User: The target is an MD-2-related lipid-recognition domain-containing protein from mosquitoes (Culicidae), possibly just one domain of it, and the binder is a nanobody.

Target sequence: MYKFLLIAALVPAILAQTPVRQCPNGAGLPESVDINGCTTSPCPIQNGAPIQAVARGITSPVATNGMTSYIVIRLAGLQIPFPMPDGLEDACAVGTAPGTCPVSAGQTFDYTLDHEGQALALTGVTVQVEVGLRADDNSVIGCLLFDAQIVG

Starting nanobody: QVQLQESGGGLVQPGGSLRLSCAASGLTSSIKAMGWFRQAPGKEREFVAMISWKEGITDYADSVKGRFTISRDNGKNTVYLQMDSLKPEDTAVYYCAALYLSGEYSDFDNVEVSWGQGTQVTVSS

In silico complex, binder last:
Amino acid sequence: MYKFLLIAALVPAILAQTPVRQCPNGAGLPESVDINGCTTSPCPIQNGAPIQAVARGITSPVATNGMTSYIVIRLAGLQIPFPMPDGLEDACAVGTAPGTCPVSAGQTFDYTLDHEGQALALTGVTVQVEVGLRADDNSVIGCLLFDAQIVG
Amino acid sequence: QVQLQESGGGLVQPGGSLRLSCAASGLTSSIKAMGWFRQAPGKEREFVAMISWKEGITDYADSVKGRFTISRDNGKNTVYLQMDSLKPEDTAVYYCAALYLSGEYSDFDNVEVSWGQGTQVTVSS
């Protein structure tokens, strides 16, 4: 008897995973996401504080020599500016293991974004945050969407 | 700068209705969105509803969906919040907010927010 304990073992680290959903562009989700250790939705994010997003198990549908990361923040569908520091957007240089690029089609890899933080004009609000990776052909090879409550 | 003036708050019984108005003045040609937030005593300010100015795209907090309706009159630079089926939990100070561009319109770093002074909504028997 019993396979109940085996079923529980098939739920790897879900309690440590940040709730995320697929981006509207349809790009593949990472297998797991950890944003500042958050396990709730909306995820509380201190306004202006450093943010670490760890995405594991991204599978590229295309071959590409380079990858560019981006962040889009929306409130009620309205895009709010959120600057990406120079150089942080080069995901081949920052946030991936050495030798990840060039990426082969079907290759799986991990990506870490360490953002020093940027204060937003609104606090107390919940925003929709999109984080994605673009290949050289501008296609999105991985993307996640989560809700963040800006505390502050 | 954009200046905001709310009106329409008051005391109402549960199940009643109120309509809030917020008129914008000043740099109104740069408004991108307007909306409503609320703050109950001892709680943080929370999002209620927002409407994009040009496209008219709306969004609502889950707690008010189906009961509150946001609308705008671009010619009057005014946003409205129709609040129906009011509950005691809706008791709060309601703040109008405007998102606008200051200075250079193409610069994402120049989005600003203006807040109104707030209008009290009290739902009690």
């Amino acid at each position: 008897m019993y396979k109940f304990l085996l079923i529980a073992a098939l739920v790897p680290a879900i309690l440590a995973q940040t709730p995320v959903r697929q981006c509207p562009n349809g790009a593949g989700l990472p297998e797991s996401v950890d944003i500042n250790g958050c396990t709730t939705s909306p995820c509380p994010i201190q306004n202006g504080a450093p943010i670490q997003a760890v995405a594991r198990g991204i599978t590229s549908p295309v071959a590409t020599n380079g990858m560019t990361s981006y962040i889009v923040i929306r409130l009620a569908g309205l895009q709010i500016p959120f600057p990406m520091p120079d150089g942080l957007e080069d995901a081949c240089a920052v946030g991936t293991a050495p030798g990840t690029c060039p990426v082969s089609a079907g290759q799986t890899f991990d990506y870490t974004l360490d953002h020093e933080g940027q204060a937003l004009a609104l606090t107390g609000v919940t925003v929709q945050v999109e984080v994605g990776l673009r290949a050289d052909d501008n296609s999105v090879i991985g993307c996640l969407l989560f809700d963040a409550q800006i505390v502050g | 700068q954009v200046q905001l003036q709310e009106s329409g708050g008051g005391l109402v019984q549960p199940g009643g209705s109120l309509r809030l108005s917020c008129a914008a003045s000043g740099l109104t040609s740069s408004i991108k969105a307007m909306g409503w937030f609320r703050q109950a005593p001892g709680k943080e300010r929370e999002f209620v509803a927002m409407i994009s100015w040009k496209e008219g795209i709306t969004d609502y907090a889950d707690s008010v969906k189906g009961r509150f309706t946001i609308s705008r009159d671009n010619g009057k630079n005014t946003v409205y919040l129709q609040m129906d089926s009011l509950k005691p939990e809706d008791t709060a100070v309601y703040y109008c907010a405007a998102l606008y561009l200051s200075g250079e319109y193409s610069d994402f770093d120049n989005v600003e927010v203006s807040w109104g002074q707030g209008t009290q909504v009290t739902v009690s028997s």

How does the starting design sit?

Advisor: Every structure and every effect on binding here is a computer prediction, not a measurement. Numbering runs sequentially along each chain, without an antibody scheme.

The nanobody covers a largely hydrophobic patch. Its K32 in CDR1 rests against target L78. In CDR2, M50 meets target L75 and A76, and D59 also meets A76. In CDR3, L99 touches target L78 and L122, F108 and V111 lie against P81, and V113 against L122. From the framework, F37 reaches target V125 and W115 reaches L122.

User: Is binding gained or reduced with I57M?

Advisor: Reduced, by prediction. The binder's I57 in CDR2 only grazes target A76, and with methionine there is no reliable pose. Losing a rigid, branched side chain may matter, but the contacts don't establish why. The starting sequence remains the working design.

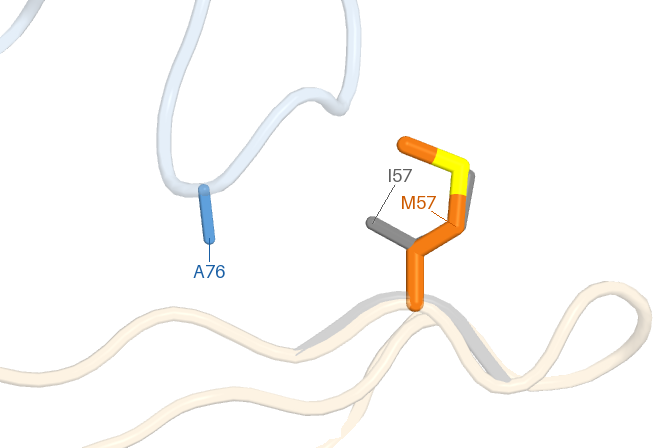
I57M laid onto the earlier pose near target A76, with the old side chain gray, the new one orange and target residues blue. In every panel, a dashed line is a polar contact in that particular model; a bond that most other predictions lack is treated as absent in the text.

User: I'm deciding whether to order D59Y. Does it bind better or worse than the working design?

Advisor: Worse; predicted binding drops. The binder's D59 sits against target A76, and the tyrosine design has no dependable placement. A bulky ring may be hard to accommodate beside this target loop. D59 stays.

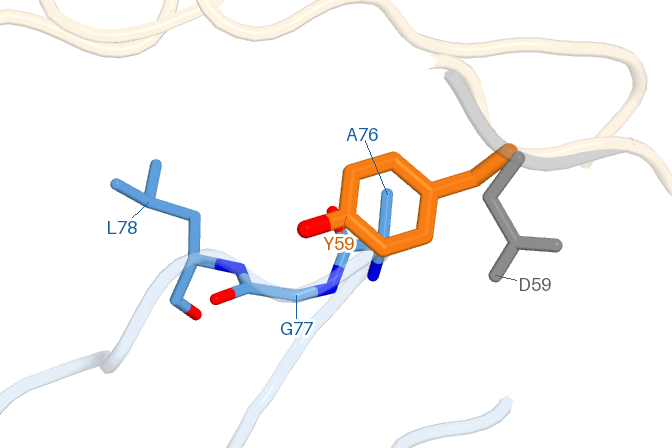
D59Y laid onto the earlier pose, with target A76, G77 and L78.

User: What does S106L do to recognition of the target?

Advisor: Recognition improves in the model. Serine at this CDR3 position makes no consistent contact, whereas leucine reaches target L78 and I80. The binder's F108 also picks up target I80, F82 and Q118. Covering those nonpolar side chains with leucine probably helps seat the loop. S106L enters the working design.

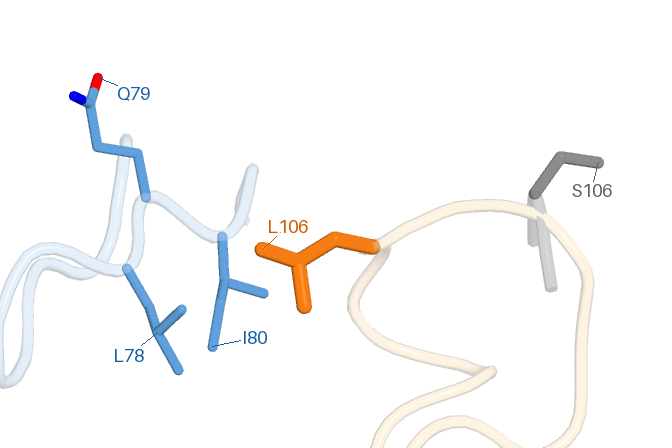
S106L, with the old binder laid onto the new pose beside target L78, Q79 and I80.

User: How is the thermodynamic favourability of binding affected by L99K/F108H?

Advisor: It is predicted to fall sharply. In the working design, CDR3's L99 lies against target L122, and F108 against I80, F82, P83, Q118 and L120. The double swap leaves no trustworthy pose. A charge and a polar ring plausibly suit these greasy surfaces poorly, though their effects can't be separated. Neither is kept.

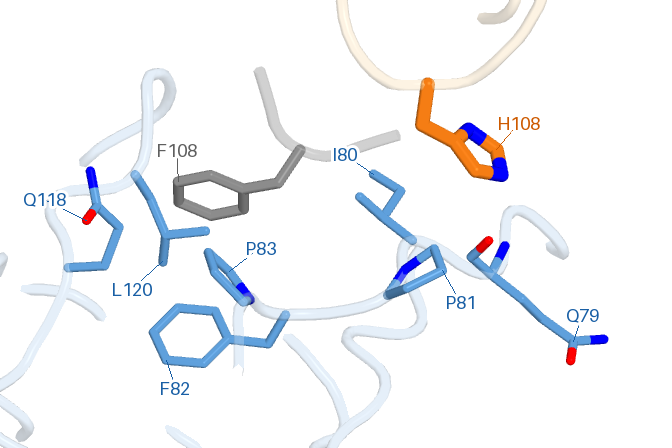
F108H laid onto the earlier pose, with target Q79 to P83, Q118 and L120.

User: Does D59E gain or lose binding?

Advisor: Neither; predicted binding is about unchanged. Glutamate keeps the charge and the contact with target A76, and adds a hydrogen bond to that residue's backbone. Meanwhile the binder's L106 loses target I80, which may offset any benefit. The working design keeps D59.

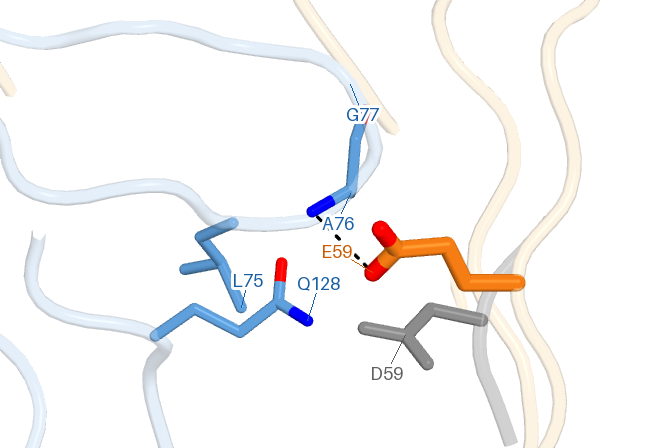
D59E with target L75, A76, G77 and Q128.

User: If I order L99F, should I expect better or worse binding?

Advisor: Worse, according to the prediction. Phenylalanine retains leucine's contact with target L122 and adds L75. However, binder F37 loses target L122, F47 loses V125 and F108 loses P83. The larger ring seems to gain its own contact at the expense of the surrounding fit, so L99 stays.

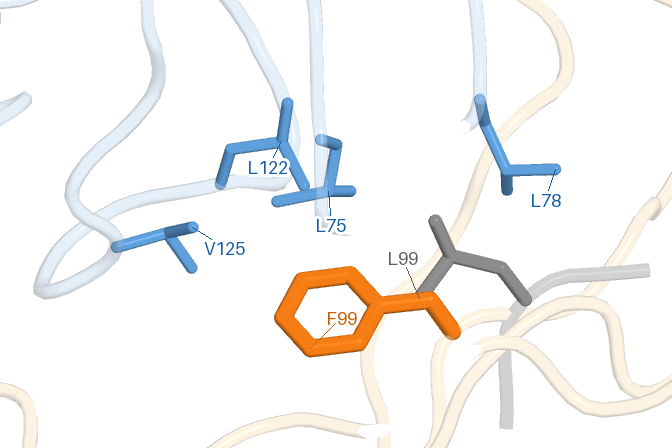
L99F with target L75, L78, L122 and V125.

User: Help me understand how D59T/F108L affects recognition.

Advisor: Modelled recognition suffers. Threonine only brushes target A76, which aspartate rests against. Leucine at 108 holds target I80, F82 and L120 but gives up P83 and Q118. Although binder L99 gains target L75, framework F37 and W115 lose L122, and F47 loses V125. That looser framework fit could explain the drop, but neither swap can be singled out. Both are dropped.

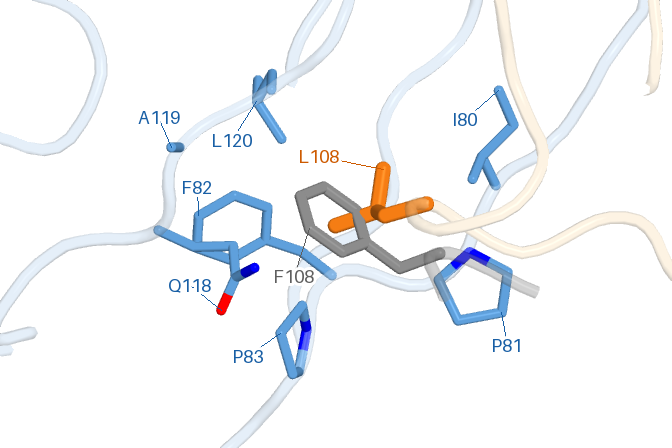
F108L with target I80 to P83 and Q118 to L120.

User: And the favourability of binding with F108I?

Advisor: It goes up in the prediction. Isoleucine also holds target I80, F82 and L120 while giving up P83 and Q118, but its backbone now hydrogen-bonds to the backbone of target P81. Binder D107 takes over P83, D109 hydrogen-bonds to Q118, and S52 gains L78. A smaller side chain, branched close to the backbone, may let CDR3 settle against the target strand. F108I is carried forward.

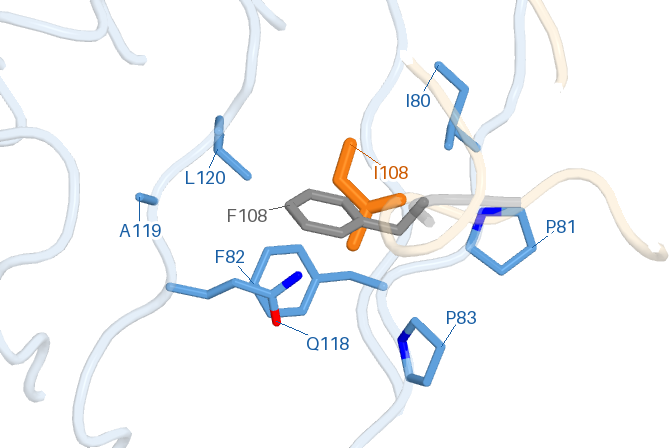
F108I with target I80 to P83 and Q118 to L120.

User: Is binding gained or reduced with A33T?

Advisor: The model has it reduced. Alanine in CDR1 hardly reaches target L78, while threonine presses against it. Binder L106 also gains L78, but S52 loses it. The contacts don't clearly explain the decline, and A33 stays.

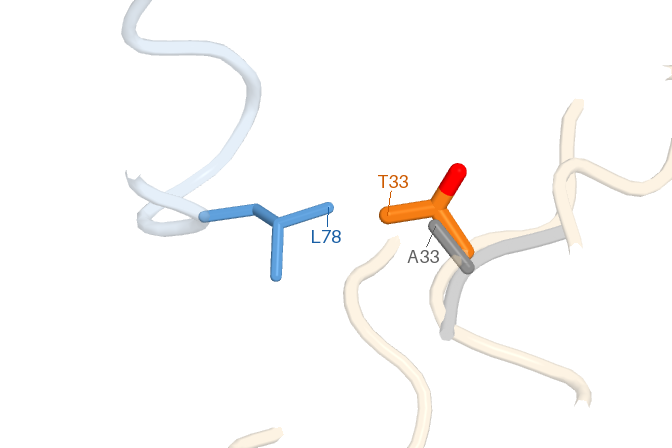
A33T with target L78.

User: What about ordering S52R/D59S: better or worse?

Advisor: Worse; expected binding drops. In CDR2, S52 touches target L78 and hydrogen-bonds to the A76 backbone. Arginine keeps L78 but bonds to the G77 backbone instead, and serine at 59 lets go of A76. The pose shifts: binder L99, V111 and E112 gain target L75, I80 and A121 respectively, while F47, M50 and I57 lose V125, L75 and A76. Together the swaps appear to unseat CDR2, and neither is kept.

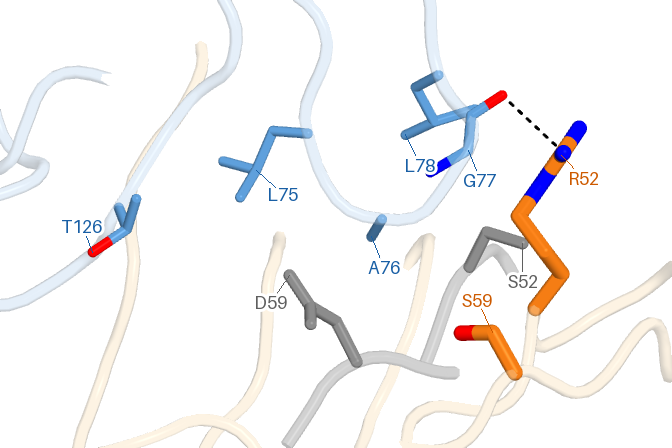
S52R/D59S with target L75 to L78 and T126.

User: How well is the target recognised with D107L?

Advisor: Less well, in the model. CDR3's D107 lies against target P81 and P83, whereas leucine only skims I80 and P81. Binder I108 gains target P83 and V111 gains I80, but F47 loses V125 and S52 loses L78. Aspartate may help shape the loop in a way leucine can't, so added hydrophobicity is no guarantee. D107 stays.

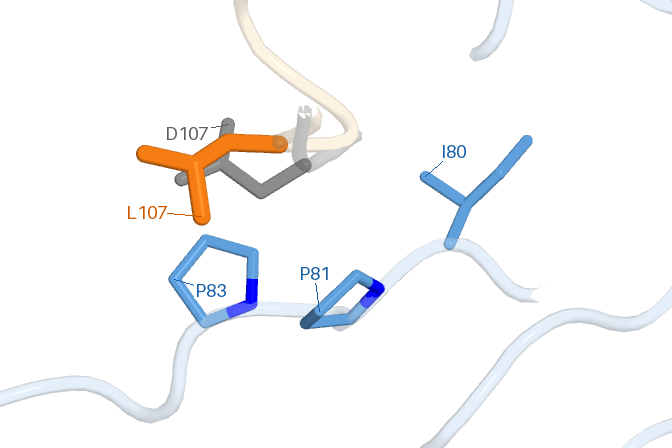
D107L with target I80, P81 and P83.

User: How does K32N/I57F affect the thermodynamics of binding?

Advisor: Computed favourability goes down. Lysine's long chain rests on target L78, which the shorter asparagine scarcely reaches. At 57, isoleucine covers target A76 and G77, while phenylalanine keeps only G77. Either loss could contribute, and the working design takes neither swap.

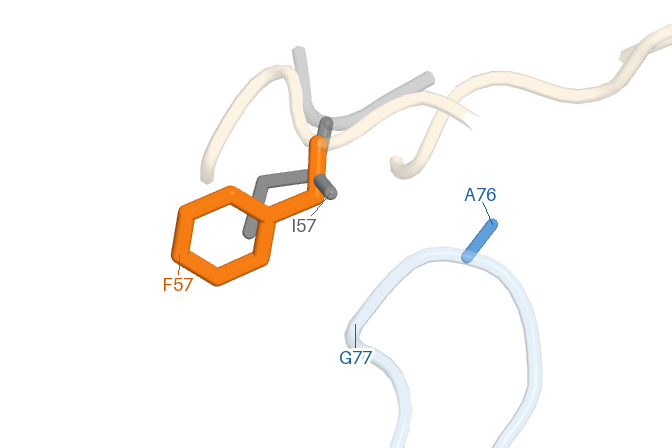
I57F with target A76 and G77.

User: Any gain or loss with V113F?

Advisor: Neither; predicted binding stays about level. Valine in CDR3 touches target A121 and L122. Phenylalanine touches L122 and V125, while binder F47 loses V125. This looks like an exchange of contacts with no net benefit, and V113 stays.

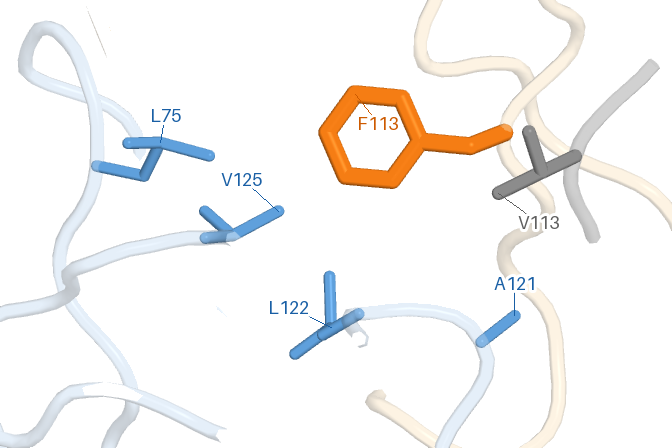
V113F with target L75, A121, L122 and V125.

User: Would K32L/D109E be a better or worse binder to order?

Advisor: Better; predicted binding improves. Leucine meets target L78 as lysine does, but without placing a charge near a nonpolar side chain. Glutamate trades aspartate's hydrogen bond to target Q118 for packing against P83 and Q118, and binder V111 gains I80. Either swap or both may be responsible, and both join the working design.

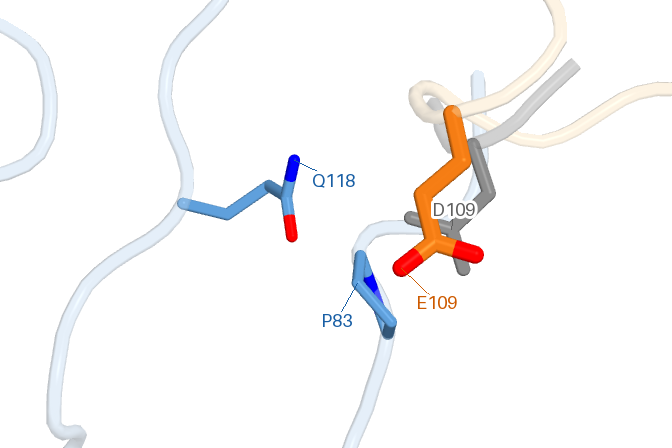
D109E with target P83 and Q118.

User: What is the effect of Y105S on recognition?

Advisor: Predicted recognition suffers. Neither tyrosine nor serine at this CDR3 position contacts the target consistently. Elsewhere, binder R45 gains a hydrogen bond involving backbone with target Q149, and L99 gains L75, but D107 loses P81 and V113 loses A121. The tyrosine may support the loop's shape, an indirect role the contacts can't confirm. Y105 stays.

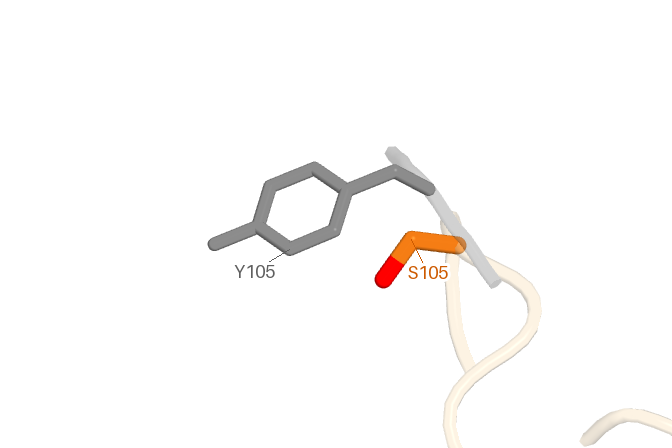
Y105S, with no target residue close enough to be drawn.

User: Does I57Y/L106Y make binding more or less favourable?

Advisor: It is essentially unaffected in the model. Tyrosine at 57 keeps target G77 but loses A76. At 106, where leucine touches I80, tyrosine spreads across target Q79, I80 and P81 and hydrogen-bonds to the Q79 backbone. Binder D107 loses P81. Gains and losses may cancel, and the working design is unchanged.

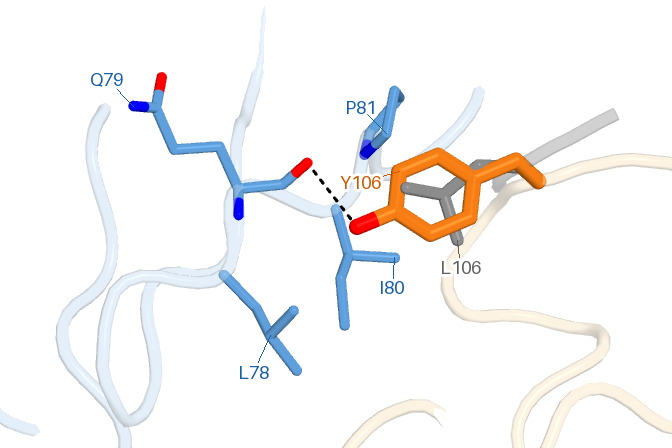
L106Y with target L78, Q79, I80 and P81.

User: Is binding gained or reduced with I108V?

Advisor: Gained, by prediction. Valine keeps isoleucine's contacts with target I80, F82 and L120 and the backbone hydrogen bond to P81, and adds I73 and P83. With the same branching and one carbon fewer, it probably nestles in more closely. I108V enters the working design.

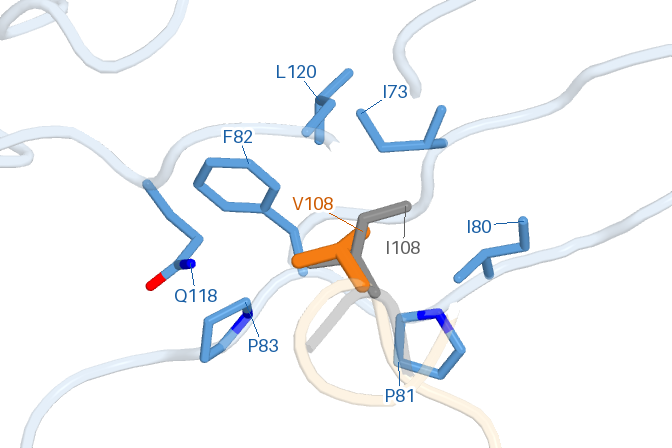
I108V with target I73, I80 to P83, Q118 and L120.

User: Which design comes out best overall?

Advisor: That one, which is K32L/S106L/F108V/D109E relative to the start. Its predicted binding is far better than the starting design's, and its interface is modelled with confidence.

Final sequence: QVQLQESGGGLVQPGGSLRLSCAASGLTSSILAMGWFRQAPGKEREFVAMISWKEGITDYADSVKGRFTISRDNGKNTVYLQMDSLKPEDTAVYYCAALYLSGEYLDVENVEVSWGQGTQVTVSS

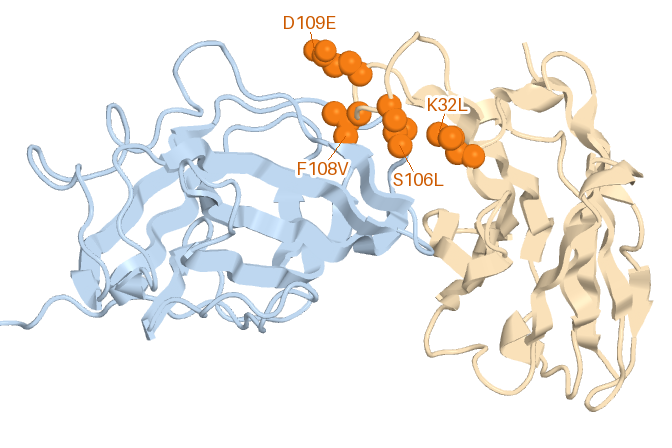
The whole final complex, with the target pale blue, the binder pale orange and side chains that differ from the start as orange spheres.

User: So what does this target want from a binder?

Advisor: The predictions favour compact nonpolar side chains on its hydrophobic patch. Binder position 108 does best with a small branched residue, valine ahead of isoleucine ahead of phenylalanine. Valine fits among target I73, I80, F82, P83 and L120 while its backbone bonds to P81. Leucine at 106 and V111 cover target I80, and D107 and E109 flank 108 against P81, P83 and Q118. Leucine at 32 covers target L78, though its benefit is seen only together with E109.

Binder L99, V113 and framework F37, F47 and W115 supply nonpolar cover for target A121, L122 and V125. In CDR2, M50, I57 and D59 hold the stretch from target L75 to G77, with glutamate also tolerated at 59.

The predictions argue against aromatic bulk at 59 or 99, methionine at 57, threonine at 33, leucine at 107 and serine in place of Y105, and most strongly against making 99 and 108 polar together. They also favour preserving the existing fit, since a new contact often brings no benefit when others are lost.